# Fitting an antibody to a KTSC domain protein

The surface this antibody covers belongs to a KTSC domain-containing protein from Methyloligella. It takes in a helix bearing both leucines and acidic side chains, a neighboring strand with valines and a tyrosine, and a polar loop leading into another helix.

The target sequence: MPYVNSGSIVYVEHDAKRSTMEITFRDVGTFTFHGVSEEVYLAFLDAPSQGRFYSDHIRQNYPSTFAGSVIEPMRSVPVFAS

The starting antibody Fv: VH: EVQLQESGPGLVKPSETLSLTCTVSGFSVRRNGISWVRQPPGKGLEWLGVMRILGTANYNSVFKSRLTISKDNSKNQVSLKLSSVTAADTAVYYCARKRQIGGILDYWGQGTLVTVSS VL: DIVLTQSPDSLAVSLGERATINCRASESVTGDDGIALHWFQQKPGQPPKLLIYRASDRASGIPDRFSGSGSRTDFTLTISSLQAEDVAVYYCHQFNKIPSTFGGGTKVEIK

Predicted complex (target, then binder):
Amino acid sequence: MPYVNSGSIVYVEHDAKRSTMEITFRDVGTFTFHGVSEEVYLAFLDAPSQGRFYSDHIRQNYPSTFAGSVIEPMRSVPVFAS
Amino acid sequence: EVQLQESGPGLVKPSETLSLTCTVSGFSVRRNGISWVRQPPGKGLEWLGVMRILGTANYNSVFKSRLTISKDNSKNQVSLKLSSVTAADTAVYYCARKRQIGGILDYWGQGTLVTVSS
Amino acid sequence: DIVLTQSPDSLAVSLGERATINCRASESVTGDDGIALHWFQQKPGQPPKLLIYRASDRASGIPDRFSGSGSRTDFTLTISSLQAEDVAVYYCHQFNKIPSTFGGGTKVEIK
């Protein structure tokens, strides 16, 4: 799960049926965040800063997948999986 | 096939209310912001305001006492009302999609000319 | 309000030559999500068309001869080899702060 810098988020999409939010980061790729409600997605889009919202509310609160690998959020007890 | 289309009366009398509708297809106003921008004939572009995803609007303070922007998610429409118009409000009025990221107005309607004349 | 000052007001350039347009902002147009300075092309009777966003990223379908650069308050749009179809008015635009604002425009024509 990426740390956000200036201009790093370039695309966001949400699938309400799967409760997933895809975020594409410049020069990195696309991460899928799981368990993200549509209400959180719309709040993210409406936020004054998507990068700050991501850092404050998404990055460490939702598990994600990237290239098939699961990444656990840091705000739960750390799990060193794999 | 992102499309935006402005519609409304082309002629408005002074002191009356200018009312326009932006109808969009290929995306939803529920998930995307819509800005209104106008251009007086032979002049530059002037930002009027934006309808935000969650349903509140932000206005250019020059117009905010006269300007109302509203939306109807079910019709995929955003409306503009500008009250107490004068000849200075004669312009081509555009609606444009505000992308979620970066405040980018990436797709614009064709525009509609509104003339304020007695 | 952020004032965007474009220079020059008009520019005549020979076919195949470089055109350079400047935009200066009265305060920084860099926010938490990066540079919120964009460039538009407008031909008579048409809406503005997005060319460059975030100072330097080309919009979809925009030829490589269009490039943007700059940071904080000073920005440049460059047309490396002017073509006949590039005759238009060019606007810079910021959405870093409300109200969103446009530059006054730069008319580019063939010398």

Numbering is sequential along each chain. Antibody residues are labeled heavy or light, and all others are the target's. Nothing here is measured: the structures are predictions, and each replacement's effect is inferred from a computed assessment of the interface.

In the starting model, heavy CDR-H1 and CDR-H2 meet the helix from Glu38 to Asp46, while CDR-H3 lies against Ile9, Leu45 and Gln50. The light chain reaches Ser49 through Arg52, the loop around Gly7, and Arg26.

Step 1. Heavy Arg31→Tyr, heavy Leu54→Thr, heavy Ile101→Arg and light Gly31→Leu together rank far worse than the start. The variant has no reliable placement, so its contacts are unknown. It gives up the charge that pairs heavy Arg31 with Glu38, along with hydrophobic side chains facing Leu42 and Ile9, and any of these may matter.

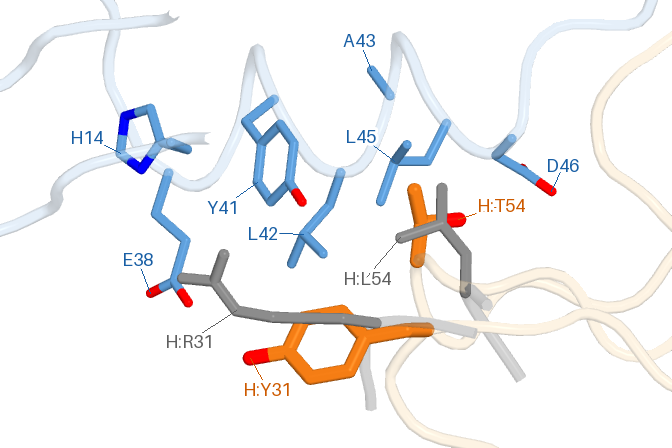
Heavy Arg31→Tyr and heavy Leu54→Thr near Glu38, Tyr41, Leu42 and Asp46, with old side chains gray, new ones orange and target residues blue. These views use one predicted model apiece and draw its polar contacts as dashes; a bond that most other predictions lack is treated as absent in the text.

Step 2. With heavy Arg31→Gln, heavy Ile53→Leu and light Gly31→Arg, predicted affinity is much lower, and again no trustworthy pose emerges. Neutral glutamine cannot keep the salt bridge to Glu38, and leucine reshapes the side chain resting on Leu42 and Leu45. The start remains the running best.

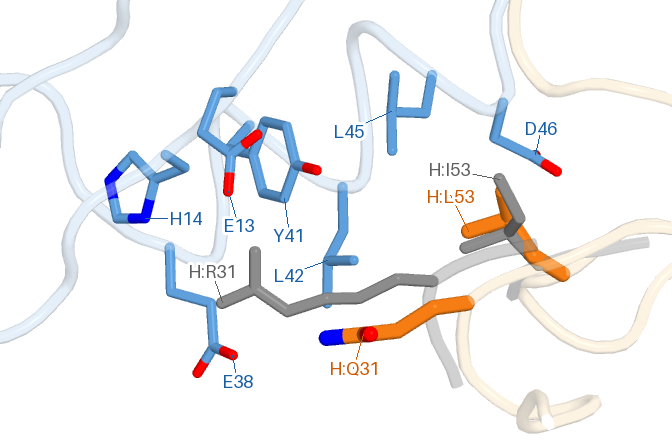
Heavy Arg31→Gln and heavy Ile53→Leu beside Glu38, Leu42 and Leu45.

Step 3. Pairing heavy Arg52→Phe with light Asp33→Ser is computed to be unfavorable. Heavy Arg52 forms a salt bridge with Asp46, while light Asp33, in CDR-L1, hydrogen-bonds to Ser49 and the backbone of Gln50 and Gly51. The new pose is uncertain, but losing these polar partners is a plausible cost.

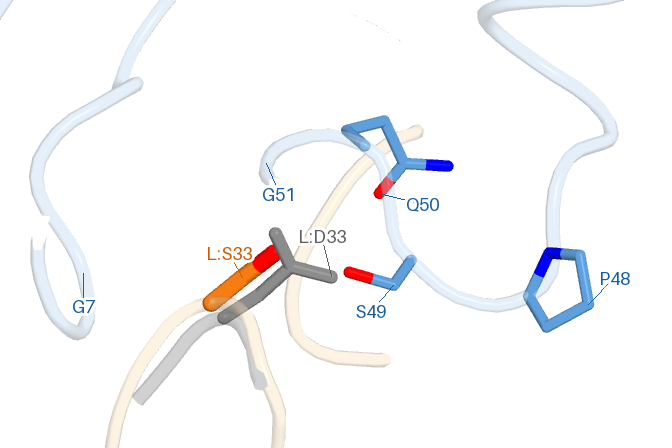
Light Asp33→Ser, overlaid on the earlier pose, near Gly7, Ser49, Gln50 and Gly51.

Step 4. A variant carrying heavy Arg52→Lys, heavy Leu54→Trp, heavy Ile101→Glu and light Asp57→Glu is predicted to bind far worse. It cannot be placed with confidence. The charges facing Asp46 and Arg26 are conserved, so the trouble may be extra bulk against Leu42 or a carboxylate beside nonpolar Ile9.

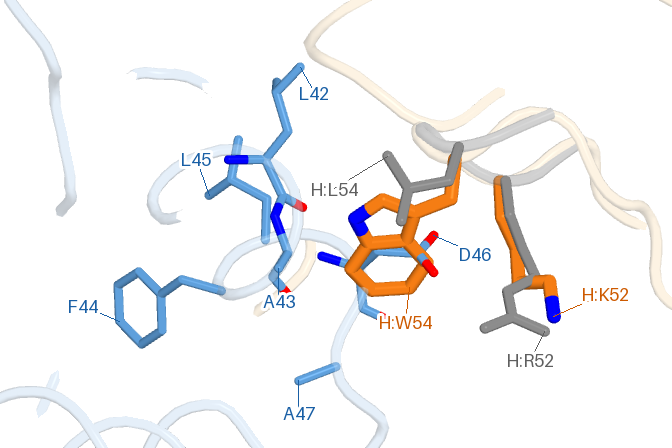
Heavy Leu54→Trp and heavy Arg52→Lys, overlaid on the earlier pose, by Leu42, Ala43 and Asp46.

Step 5. Heavy Asp106→Ile with light Arg54→Thr ranks better and becomes the running best. Light Arg54, in CDR-L2, hydrogen-bonds to the backbone of Gly7 and Ile9 but holds its positive charge close to Arg26. Neither new residue keeps steady contact with the target, while heavy Arg31 gains packing against Leu42 and heavy Ile53 against Asp46. Relief from repulsion may outweigh the lost bonds, though neither replacement is tested alone.

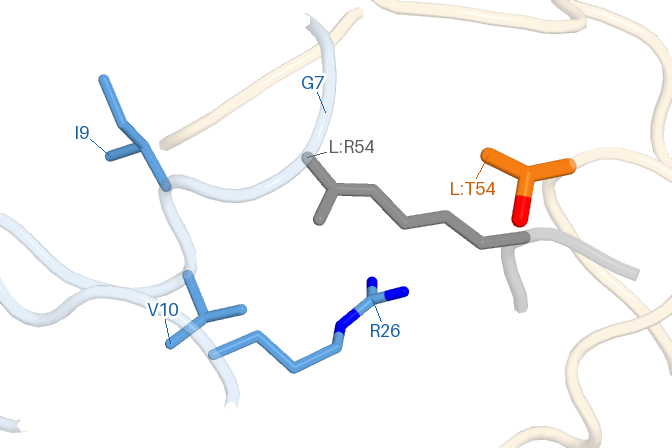
Light Arg54→Thr with Gly7, Ile9, Val10 and Arg26.

Step 6. Combining heavy Ile53→Leu, heavy Leu54→Asp and heavy Ile101→Leu sharply lowers predicted affinity. Both new leucines preserve the old contacts, and heavy Leu101 also reaches Val10. That makes heavy Asp54 the likeliest cause, since it trades packing against Asp46 for a negative charge right beside that acid.

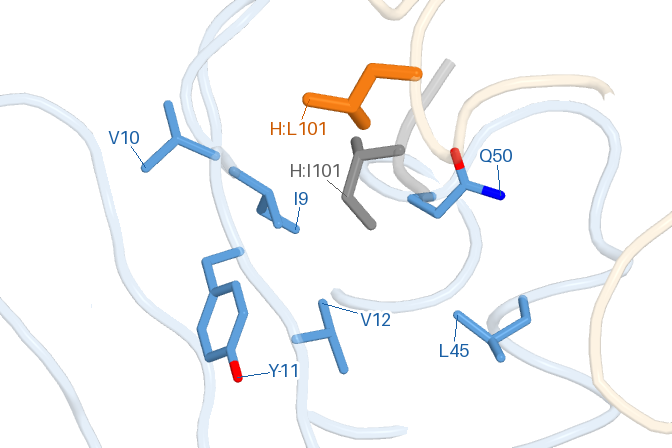
Heavy Ile101→Leu near Ile9, Val10 and Gln50.

Step 7. Heavy Thr56→Lys, heavy Gln100→Ala, heavy Ile106→Asp and light Ser100→Ala are computed to be favorable, and all carry forward, restoring the original heavy Asp106. Before the change, heavy Gln100 in CDR-H3 lies against Val12 and Leu45 and hydrogen-bonds to Tyr41 and the Val12 backbone. Alanine keeps only Leu45, while neighboring heavy Ile101 picks up Val10. The other replaced positions make no lasting contact. Perhaps glutamine suits this hydrophobic spot poorly, but the contacts do not clearly explain the gain.

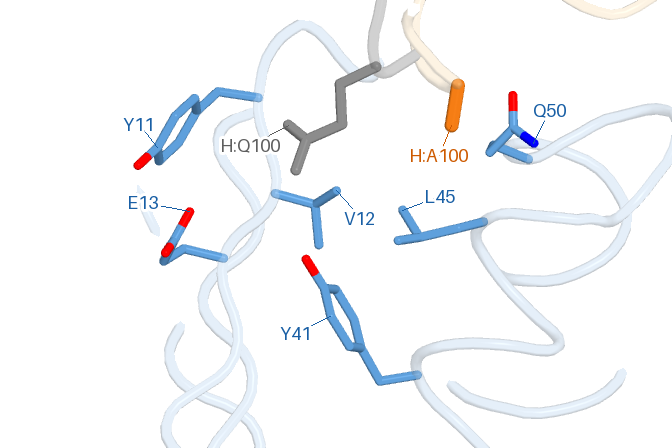
Heavy Gln100→Ala among Val12, Tyr41 and Leu45.

Step 8. With heavy Ala100→Trp, heavy Gly102→Arg and heavy Tyr107→His, all in CDR-H3, the antibody is predicted to bind better and takes over as the running best. Where alanine reaches only Leu45, tryptophan spreads across Ile9, Val10, Tyr11, Val12, Leu45 and Gln50, and heavy Ile101 gives up its packing along the strand. Heavy Arg102 only grazes Pro48, and heavy His107 has no stable partner. The broad ring covering nonpolar surface is the most plausible contributor.

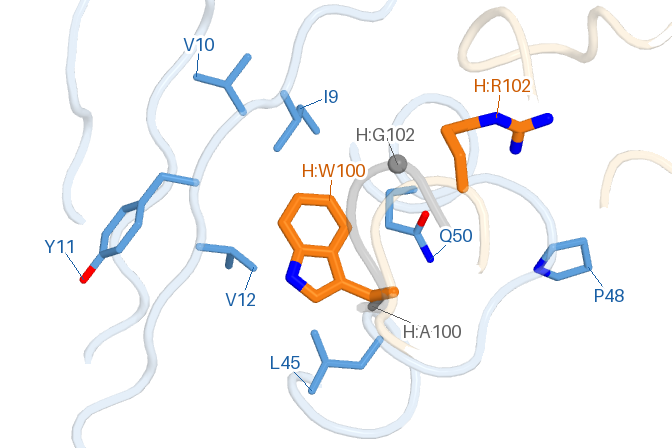
Heavy Ala100→Trp and heavy Gly102→Arg with Ile9 through Val12, Leu45, Pro48 and Gln50.

Step 9. Heavy Trp100→Val plus heavy Asp106→Ile ranks far worse. Valine still meets Leu45 and Gln50 but loses Ile9 through Val12, and the pose shifts. Heavy position 106 again makes no steady contact. This suggests that a small hydrophobic side chain cannot stand in for the ring.

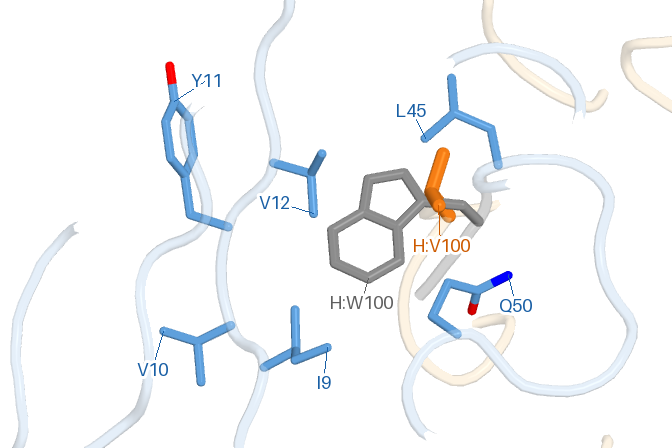
Heavy Trp100→Val facing Ile9 through Val12, Leu45 and Gln50.

Step 10. The pair heavy Leu54→Phe and heavy Ile104→Pro is computed to be strongly unfavorable. Phenylalanine adds Ala43 to its contacts and CDR-H3 gains polar bonds, yet heavy Arg52 and heavy Ile53 lose packing against Asp46, and the latter also loses its backbone hydrogen bond. The ring may displace CDR-H2, or proline may distort CDR-H3 without itself engaging the target.

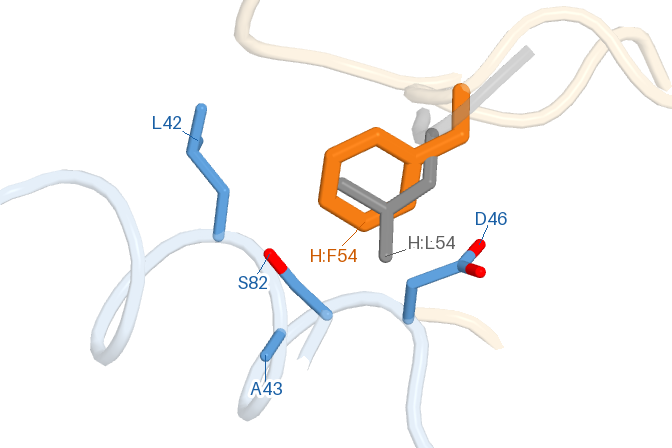
Heavy Leu54→Phe against Leu42, Ala43 and Asp46.

Step 11. After heavy Arg102→Ser and light Asp33→Leu, predicted affinity is far lower. Serine loses only a glancing touch on Pro48. Leucine rests against Gln50, but its side chain cannot accept the hydrogen bonds from Ser49 and the Gln50 and Gly51 backbone, which is probably the greater loss. Light Asp32 also swaps its Arg52 salt bridge for a bond to Ser49.

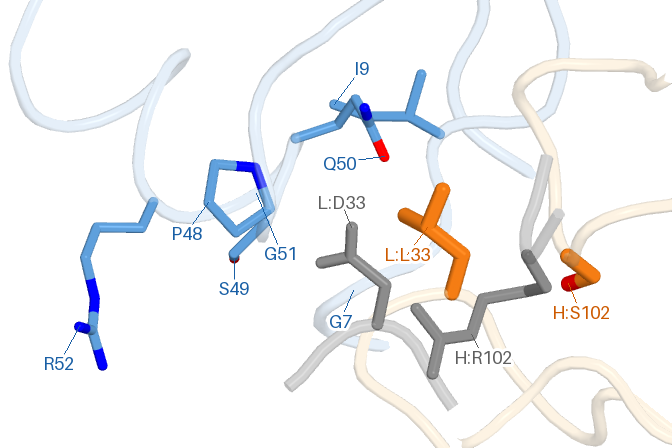
Light Asp33→Leu and heavy Arg102→Ser around Pro48 through Arg52.

Step 12. Heavy Arg30→His, heavy Ile53→Lys, heavy Leu54→Met and light Asp32→Tyr give a design predicted to bind much worse, with no dependable pose. The replacements remove salt-bridge partners for Glu38 and Arg52, and put a charge where isoleucine covers Leu42 and Leu45. Burying lysine there could be costly, but the effects cannot be separated.

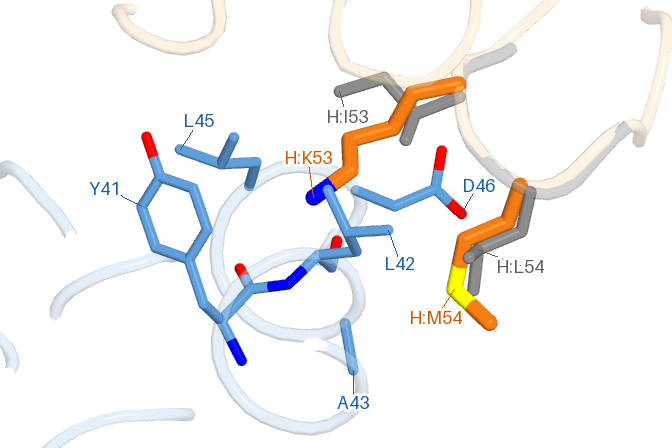
Heavy Ile53→Lys and heavy Leu54→Met, overlaid on the earlier pose, near Leu42, Leu45 and Asp46.

Step 13. The set heavy Arg52→Lys, heavy Leu54→Arg, heavy Ile101→Trp and light Asp33→Glu ranks worse. Glutamate keeps the hydrogen bonds around Ser49, arginine lies along the helix, and the new tryptophan bonds to the Ile9 backbone. However, lysine fails to keep the Asp46 salt bridge, the pose moves, and heavy Trp100 loses Ile9 and Val10. These losses may explain the decline.

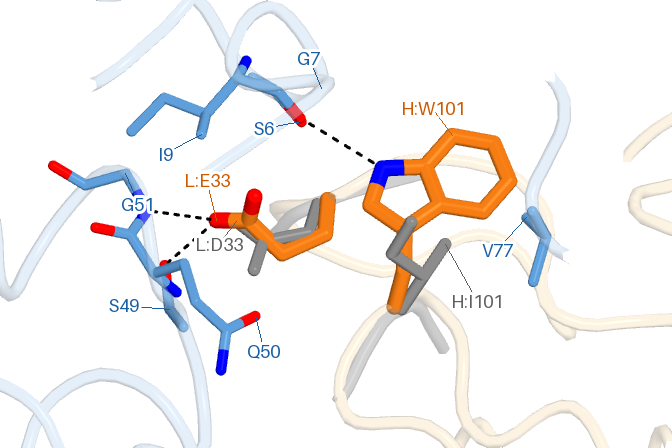
Light Asp33→Glu and heavy Ile101→Trp with Ile9, Ser49, Gln50 and Gly51.

Step 14. Heavy Ile101→Leu and light Asp32→Asn leave predicted affinity about the same, so the running best stays. Either side chain at heavy position 101 only skims the target near Val10. Asparagine brushes Ser49 and gives up the salt bridge to Arg52, suggesting that this bridge contributes little.

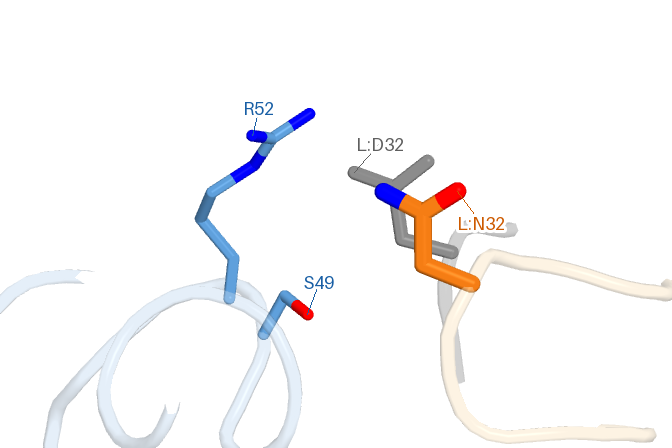
Light Asp32→Asn beside Ser49 and Arg52.

Step 15. Heavy Lys56→Thr, heavy Trp100→Gln, light Thr54→Arg and light Ala100→Ser, each restoring a starting residue, rank far worse. Glutamine retains only Leu45 from tryptophan's wide footprint, and light Arg54 regains a bond to Gly7 but again approaches Arg26. The other replacements have no steady contacts. Lost packing and renewed repulsion both fit the earlier steps.

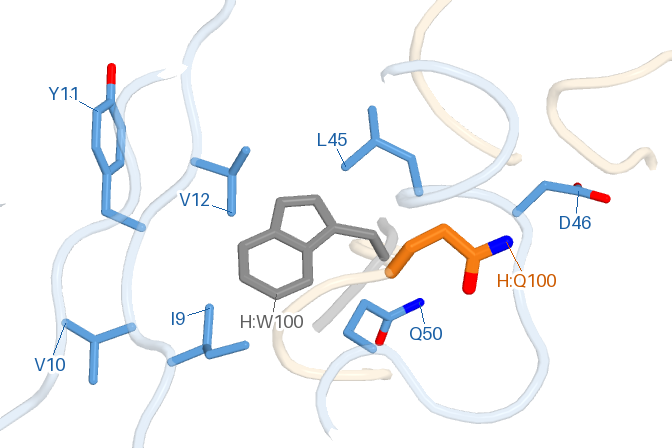
Heavy Trp100→Gln near Ile9 through Val12, Leu45 and Gln50.

Step 16. With heavy Arg30→His, heavy Arg31→Tyr, heavy Trp100→Phe and light Asp32→Tyr, binding is predicted to be worse. The salt bridges to Glu38 disappear, although heavy Tyr31 hydrogen-bonds to it, and light Tyr32 exchanges charge pairing with Arg52 for packing. Phenylalanine holds Val12, Leu45 and Gln50 but misses Ile9 through Tyr11. The drop is milder than in the valine and glutamine variants, hinting that a smaller ring is a partial substitute.

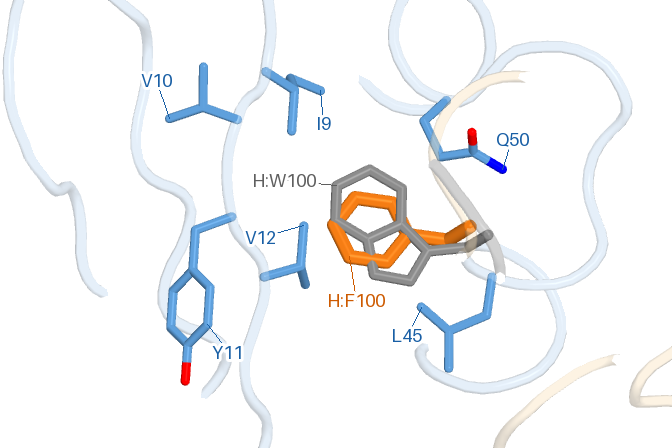
Heavy Trp100→Phe alongside Ile9 through Val12, Leu45 and Gln50.

The best design overall comes from step 8. It ranks far better than the start, and its predicted interface is moderately confident. It carries heavy Thr56→Lys, heavy Gln100→Trp, heavy Gly102→Arg, heavy Tyr107→His, light Arg54→Thr and light Ser100→Ala.

Its sequence: VH: EVQLQESGPGLVKPSETLSLTCTVSGFSVRRNGISWVRQPPGKGLEWLGVMRILGKANYNSVFKSRLTISKDNSKNQVSLKLSSVTAADTAVYYCARKRWIRGILDHWGQGTLVTVSS VL: DIVLTQSPDSLAVSLGERATINCRASESVTGDDGIALHWFQQKPGQPPKLLIYTASDRASGIPDRFSGSGSRTDFTLTISSLQAEDVAVYYCHQFNKIPATFGGGTKVEIK

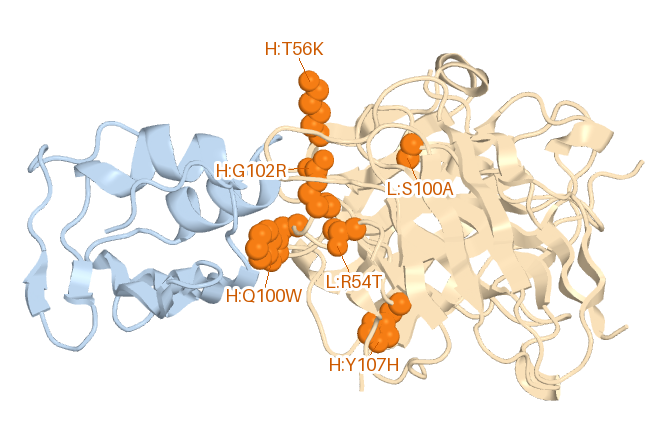
The whole final complex, with the target pale blue, the antibody pale orange and side chains that differ from the start as orange spheres.

Because the replacements always come in groups, what this target wants at any one position remains an inference. The predictions favor a large aromatic side chain at heavy position 100, with tryptophan spanning Ile9 through Val12, Leu45 and Gln50. Along the helix, they favor aliphatic heavy Ile53 and heavy Leu54 over the leucine patch, flanked by arginines: heavy Arg30 and heavy Arg31 for Glu38, and heavy Arg52 for Asp46. On the light chain, they favor a hydrogen-bond acceptor such as light Asp33 facing Ser49 through Gly51, and a small neutral residue at light position 54. The charge on light Asp32 appears dispensable.

The same predictions argue against shrinking heavy Trp100, making light Asp33 hydrophobic, or placing like charges beside Asp46 or Arg26. They also favor leaving heavy Leu54 alone, since every variant that replaces it ranks lower.